Nanobody edits at a helical site on FlgN

The target is the flagellar protein FlgN from the Terrabacteria group, possibly a single domain of it. The site is a helical surface with both hydrophobic and charged side chains. No binding measurements enter this account, and every structure and effect is a prediction.

Target sequence: MHMGSTAGQLRQILERELAIHRELLRLARSRHLLLKQGRFDEAADLAVLEAAYIVTLRELEARRRQLRHKTSTTVPDVATFTRQIATLVRGLGAVERANRTLWSERVLAPALAAIASASTSQAQARLN

Starting nanobody: EVQLVESGGGLVQAGGSLRLSCVASGIKFGSKGQAWYRQPPGNERDWVATIHGNRKIYADSVKGRFTVSRDNAKNTLYLQMNSLEPEDTATYYCWDFNNRIWGQGTLVTVSS

In silico complex, binder last:
């Protein structure tokens, strides 16, 4: 077992990147459900956890790029990992777009309407 | 200058406790929250805990042993670490999601 080789390290990093992308998609779908249920504080907590995983993912990507510059040997199954990650990224993008729409409809639009109503009432009060 | 400065690391025996601090200078901690990460020797930086508003969220490996907190008046983030295990040995980093900056880290070594 030679898990310490550069090719072995690259494979382990790709496995972790894939696992994190799967987790991000799971969290995004959970957040979607919470938004539909009006559980906005819980949805916000999941978004913060997603942001924490994204930081870890960026660190893994940077390490993979550094190690790749050190080897001319192709990592086995790189194409397979790349296709799987690309599929997860597309799925995540779709769910996140839906989540932004729900947040805008359920949270932002009502808040802006309330602010507009308060401003109108304030203007009327100042006619004296 | 704008920076985050971690402190409070050191050598401690298994079962012991440490309290880490992270002071923000030149900036204030942002509303998107703050987090602690750790980098074990030879490994990637891993998430430990996040504080966001009223919510504190922990990695499974530290739940019940670590507590994140923040003192806004002192512009300081804390990590209380209890029941330390050798697997907690790492350099601990502070992160602010608004400013997107790291501190230089503080080393925690837990001996058996």
């Amino acid at each position: 077992m030679h898990m310490g080789s550069t090719a072995g390290q690259l494979r382990q990093i790709l496995e972790r990147e894939l696992a994190i992308h799967r987790e991000l998609l799971r969290l995004a779908r959970s957040r979607h459900l919470l938004l539909k249920q009006g559980r906005f504080d819980e949805a916000a907590d999941l978004a913060v956890l997603e942001a924490a995983y994204i930081v870890t993912l960026r660190e893994l990507e940077a390490r993979r790029r550094q190690l790749r510059h050190k080897t001319s040997t192709t990592v086995p199954d790189v194409a397979t990992f790349t296709r799987q990650i690309a599929t997860l990224v597309r799925g995540l993008g779709a769910v996140e777009r839906a989540n932004r729409t729900l947040w805008s409809e359920r949270v932002l639009a009502p808040a802006l309407a309330a602010i507009a109503s308060a401003s109108t009432s304030q203007a009327q009060a100042r006619l004296n | 200058e704008v920076q985050l400065v971690e402190s409070g690391g050191g050598l401690v025996q298994a079962g012991g406790s440490l309290r880490l601090s992270c002071v923000a200078s030149g900036i204030k901690f942002g509303s998107k929250g703050q987090a602690w990460y750790r980098q074990p020797p030879g490994n990637e930086r891993d998430w430990v805990a996040t504080i966001h508003g009223n919510r504190k969220i922990y990695a499974d490996s530290v739940k019940g042993r670590f507590t994140v907190s923040r003192d806004n008046a002192k512009n300081t983030l804390y990590l209380q670490m209890n029941s330390l295990e050798p697997e907690d040995t790492a350099t601990y980093y502070c992160w602010d999601f608004n400013n997107r900056i790291w501190g230089q880290g503080t080393l925690v070594t837990v001996s058996s």

Residues are numbered sequentially along each chain, not by an antibody scheme. The site comprises target I13 and R16 and much of the stretch from D45 to R63. The starting binder meets it with CDR2, CDR3 and framework residues. Each trial edits the template, the best design so far, and edits always refer to the binder.

1. The first edit is R55→A, in CDR2. Of the template and this variant, the template is predicted to be the far better binder. R55 lies against target D45 and forms a salt bridge with it. Alanine can offer neither charge nor a hydrogen bond, and the variant cannot be placed reliably on the target.

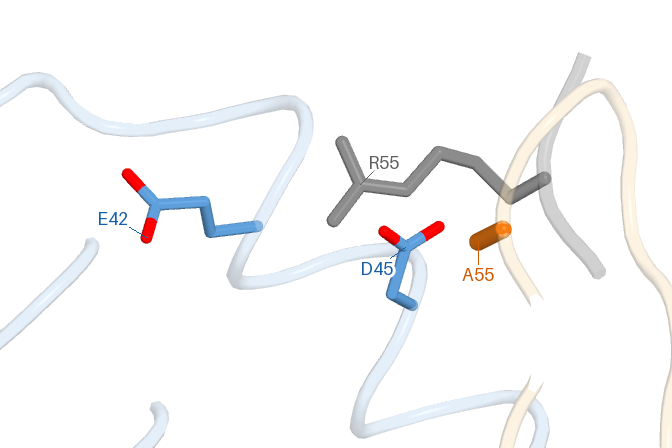
R55→A near target E42 and D45, with the old side chain in gray, the new one in orange and target residues in blue. Dashes in these pictures mark polar contacts in a single prediction; the text follows the consensus of the predictions, so the two can differ.

2. With R55→K, one would expect much weaker binding than the template's. Lysine keeps the positive charge facing target D45, yet the binding mode becomes uncertain. Charge alone therefore seems insufficient here.

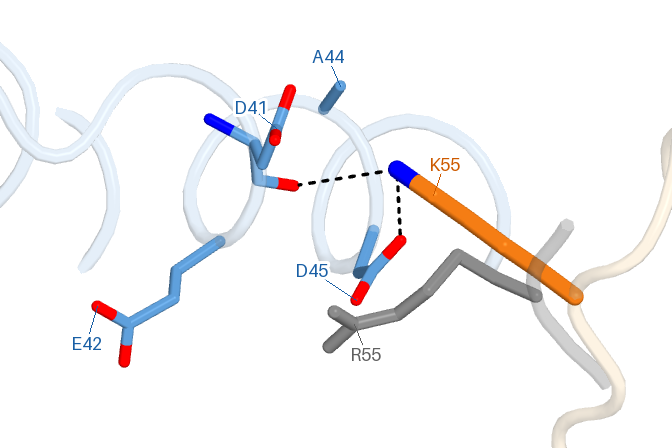
R55→K near target D41, E42, A44 and D45.

3. After W95→F and F97→V, both in CDR3, predicted binding is far worse than the template's. W95 touches target V55, and F97 covers target A51, A52 and V55. Shrinking both may leave this hydrophobic patch poorly covered, but no dependable complex emerges and the two effects cannot be separated.

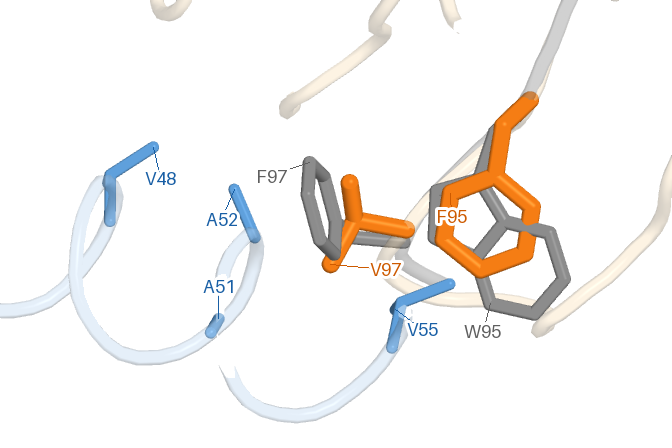
W95→F and F97→V, overlaid on the template's pose, with target V48, A51, A52 and V55.

4. This trial pairs N54→D in CDR2 with F97→Y. The template is by far the better predicted binder of the two. N54 has no steady target contact, while tyrosine adds a hydroxyl to a ring that sits on nonpolar residues. The variant's placement is unresolved, and either edit could be responsible.

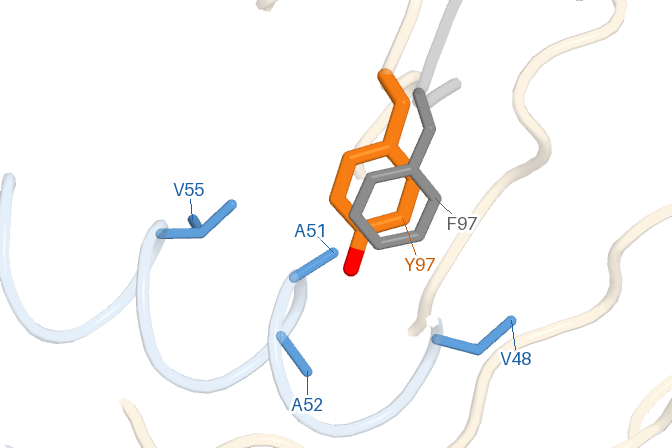
F97→Y with target V48, A51, A52 and V55.

5. The I57→F variant, edited in CDR2, is expected to bind much more tightly than the template. Isoleucine contacts only target D45, whereas phenylalanine also reaches target V48 and L49. The larger ring probably buries more of this hydrophobic surface. I57→F is carried forward.

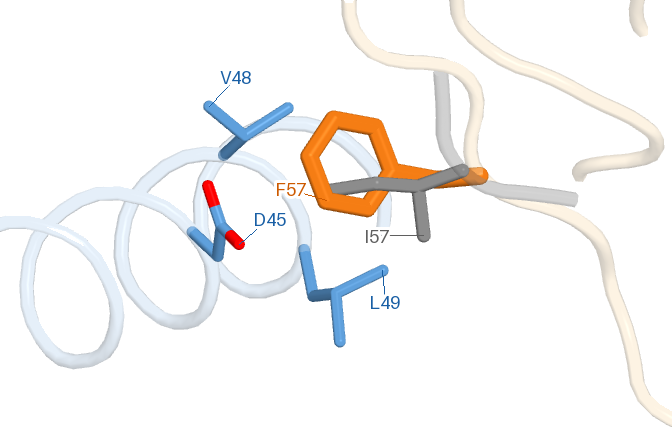
I57→F with target D45, V48 and L49.

6. Predicted binding after F57→H is on par with the template's. Histidine keeps target D45 and L49 but lets go of V48. Elsewhere, binder Y37 gains contact with target A52, and the backbone of binder R45 hydrogen-bonds to target T56 and E59, which may offset the loss. The template retains F57.

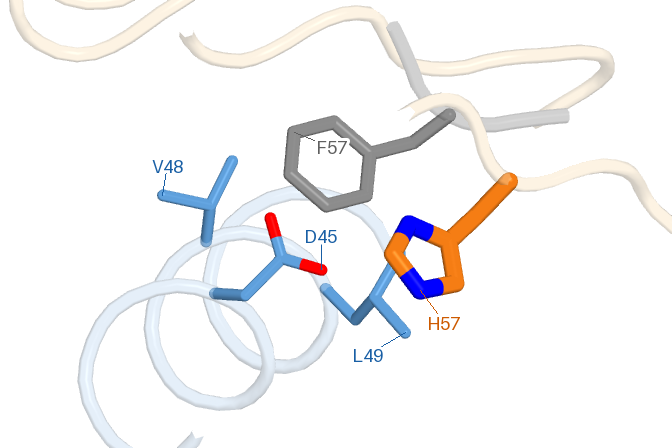
F57→H with target D45, V48 and L49.

7. Between the template and the F97→K variant, the prediction strongly favors the template. The ring's coverage of target A51, A52 and V55 shrinks to a glancing contact with A51, and binder W95 loses target V55. A new backbone hydrogen bond from binder R45 to target T56 does not compensate. A flexible, charged chain appears ill suited to this patch.

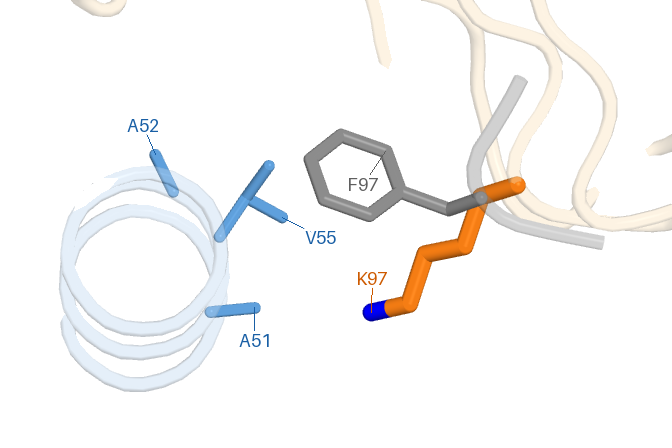
F97→K with target A51, A52 and V55.

8. One would expect the F97→H variant to bind far more weakly than the template. Histidine only grazes target A51. Binder E44 gains contact with target E59, and the binder R45 backbone bonds to target T56 and E59, without rescuing the design. Position 97 seems to need a more hydrophobic ring than histidine's.

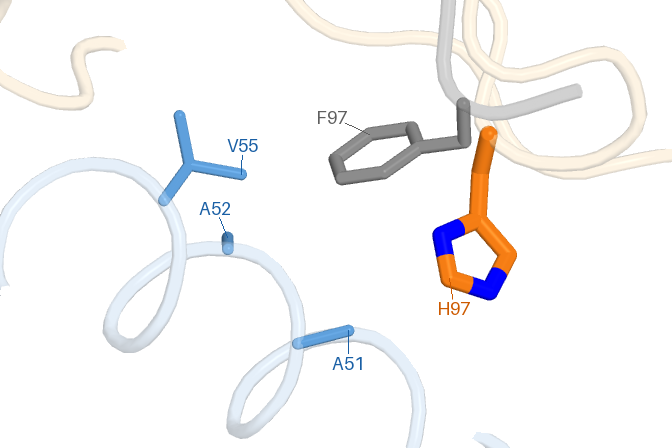
F97→H with target A51, A52 and V55.

9. With R55→F and F97→Y together, computed binding falls far below the template's. The first edit removes the salt bridge to target D45, and the second puts a hydroxyl near the hydrophobic patch. No reliable structure is obtained, so the loss cannot be assigned to either.

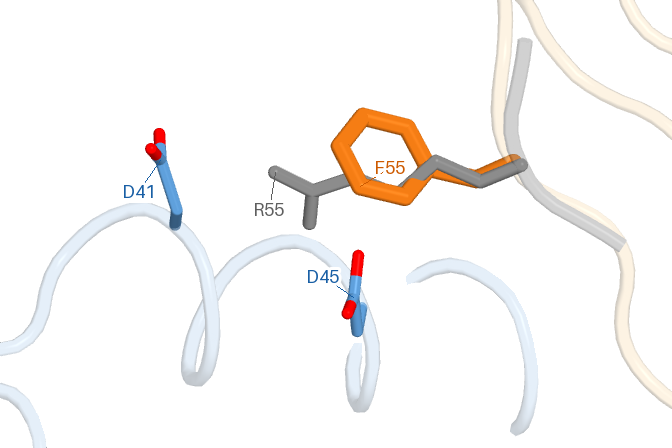
R55→F, overlaid on the template's pose, with target D41 and D45.

10. The edits here are F57→L and F97→Y. The template is again predicted to be much the better binder. Leucine replaces the ring on target D45, V48 and L49, and the variant finds no settled position. Every variant carrying Y97 has fared badly, which casts suspicion on tyrosine, although it is never tested alone.

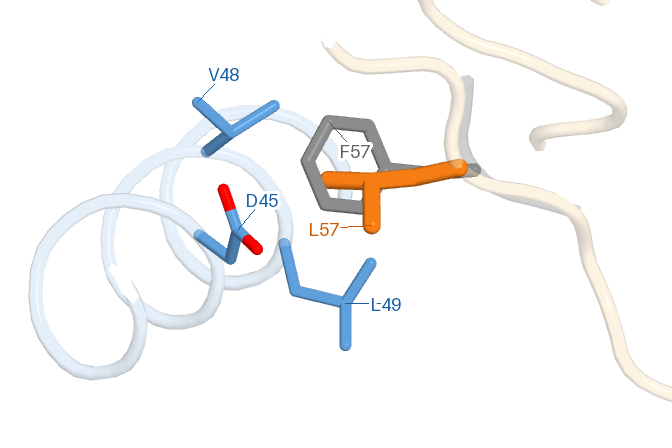
F57→L with target D45, V48 and L49.

11. The R55→S variant is expected to bind about as tightly as the template. Serine replaces the salt bridge to target D45 with a hydrogen bond. Binder F57 loses target V48, while binder Y37, E44 and the R45 backbone gain target A52, E59 and T56, respectively. The salt bridge thus appears dispensable in this template, but the edit is not adopted here.

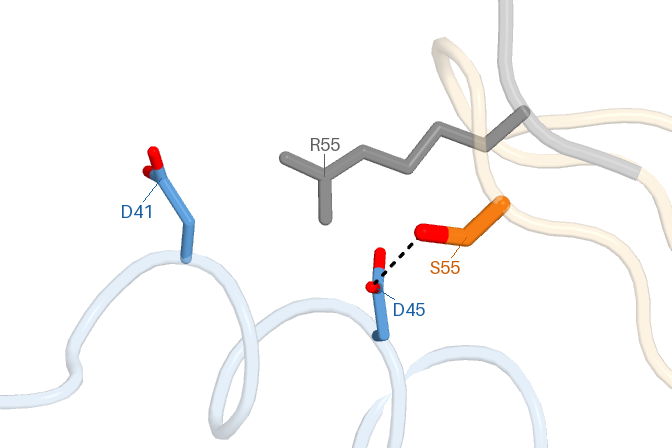
R55→S with target D41 and D45.

12. After R55→I, predicted binding is far worse than the template's, and the variant cannot be docked with confidence. Given the serine result, losing the charge is unlikely to be the whole explanation. A branched nonpolar side chain is probably a poor neighbor for the carboxylate of target D45.

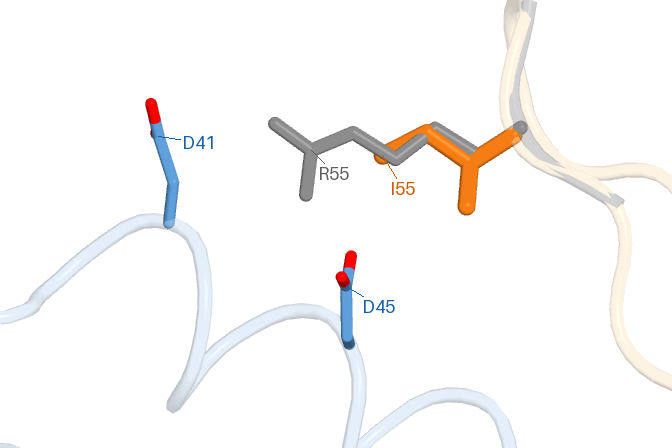
R55→I, overlaid on the template's pose, with target D41 and D45.

13. This trial combines T50→P in CDR2 with N99→K in CDR3. Of the two designs, the variant is the better predicted binder. T50 rests on target V48, while proline only brushes V48 and A52, and position 99 has no steady contact before or after. The gains lie in the framework, where binder E44 and R45 meet target E59 and binder D46 hydrogen-bonds to target T56. The binder may sit slightly differently, but neither edit can be credited alone. Both are carried forward.

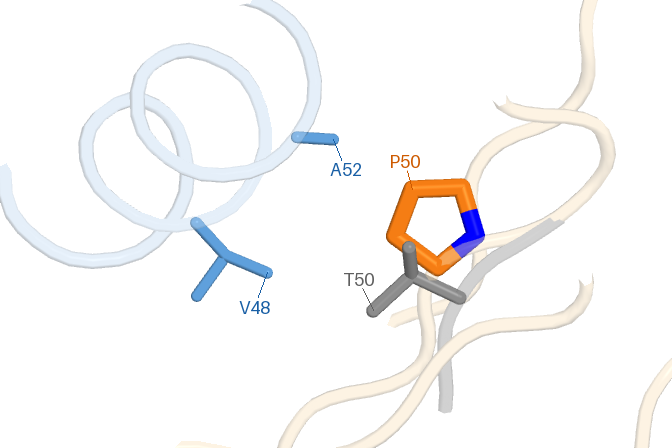
T50→P with target V48 and A52.

14. With the CDR2 edits H52→N and R55→S, one would expect tighter binding than the template's. Asparagine keeps histidine's contact with target V48, and serine lies against target D45 and hydrogen-bonds to it. Binder P50 now settles onto target V48 and L49, and binder E44 gains a salt bridge with target R63. Smaller side chains may let the loop sit closer. R55→S alone was neutral in an earlier template, so the gain could come from N52 or from the combination. Both edits join the template.

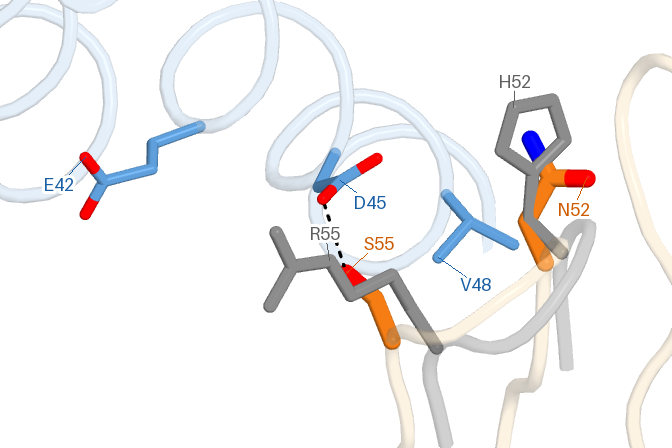
H52→N and R55→S with target E42, D45 and V48.

15. Predicted binding after P50→I and S55→G matches the template's. Isoleucine keeps target L49 and A52 but not V48, and glycine has only marginal contact with target D45. Binder F57 also loses target V48, and the binder W47 backbone loses a hydrogen bond to target T56. However, binder N52 now hydrogen-bonds to target D45, perhaps standing in for serine. The template is unchanged.

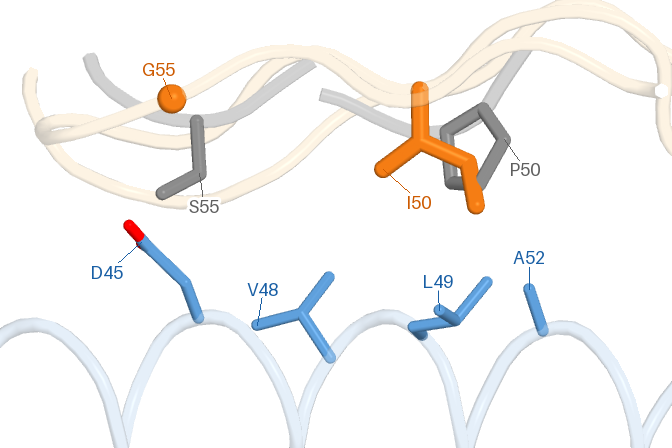
P50→I and S55→G with target D45, V48, L49 and A52.

16. The edits are F57→L and, in CDR3, R100→Y. The template is predicted to bind far better than this variant. Leucine keeps target V48 and L49 but misses L46, which the ring reaches in this template. Tyrosine removes a like-charge approach to target R58 but makes no steady contact. Binder P50 loses target L49, binder F97 loses target V48, and the binder W47 backbone loses its bond to target T56. The interface appears to loosen, though the responsible edit is not isolated.

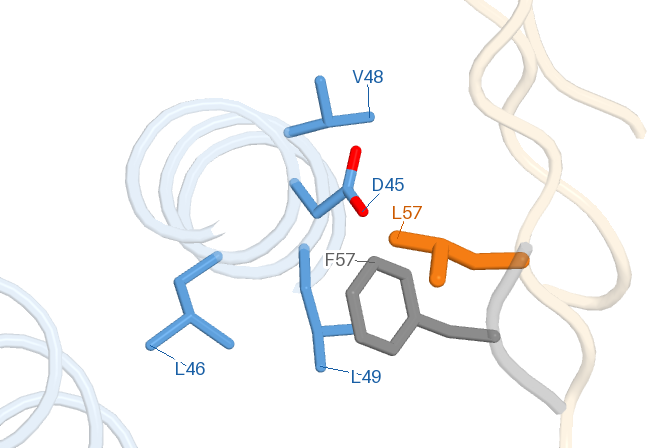
F57→L with target D45, L46, V48 and L49.

17. One would expect the S55→N variant to bind about as tightly as the template. Asparagine still lies against target D45 and now hydrogen-bonds to its backbone. Another compact polar residue evidently serves as well, and the template keeps S55.

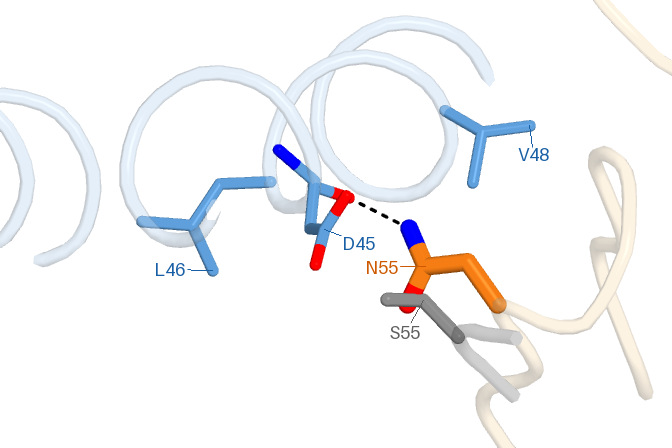
S55→N with target D45, L46 and V48.

The best design is the one from trial 14, carrying T50→P, H52→N, R55→S, I57→F and N99→K. Its modelled interface is confident, and it is predicted to bind far better than the starting nanobody.

Final nanobody: EVQLVESGGGLVQAGGSLRLSCVASGIKFGSKGQAWYRQPPGNERDWVAPINGNSKFYADSVKGRFTVSRDNAKNTLYLQMNSLEPEDTATYYCWDFNKRIWGQGTLVTVSS

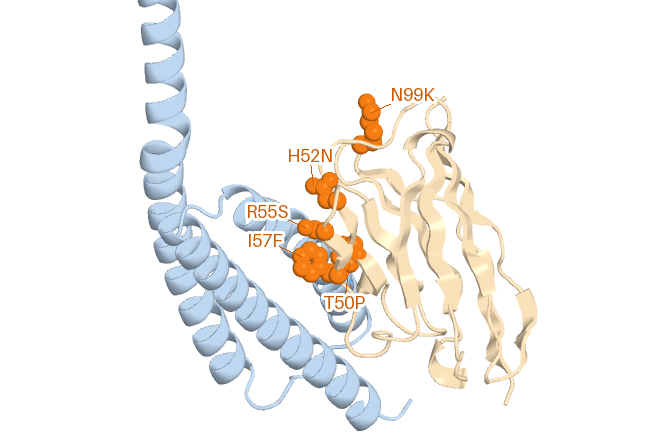
The final complex, with the target in pale blue, the binder in pale orange and side chains that differ from the start as orange spheres.

The predictions favor a binder that covers the target's hydrophobic stretch with rings. Binder F97 lies over target V48, A51, A52 and V55, with binder W95 and W102 also on V55. Lysine and histidine at position 97 are strongly disfavored, and tyrosine and valine appear only in poor combinations. Binder F57 covers target L46, V48 and L49. Histidine is comparable there, isoleucine is much worse, and leucine occurs only in poor pairs.

Near target D45, the predictions favor a hydrogen-bond donor of suitable shape. Serine, asparagine or arginine serves at binder position 55, and glycine is tolerated in a variant where binder N52 supplies the bond. Alanine, isoleucine and lysine are best avoided there. Binder P50 and N52 add contact with target V48, though each is supported only as part of a pair of edits.

The framework completes the modelled interface. Binder Y37 and W47 lie along the hydrophobic stretch, binder E44 and D46 meet the target's R16 and, for E44, R63, and binder R45 pairs with target E59. These positions are never edited, so their importance is inferred from contacts alone.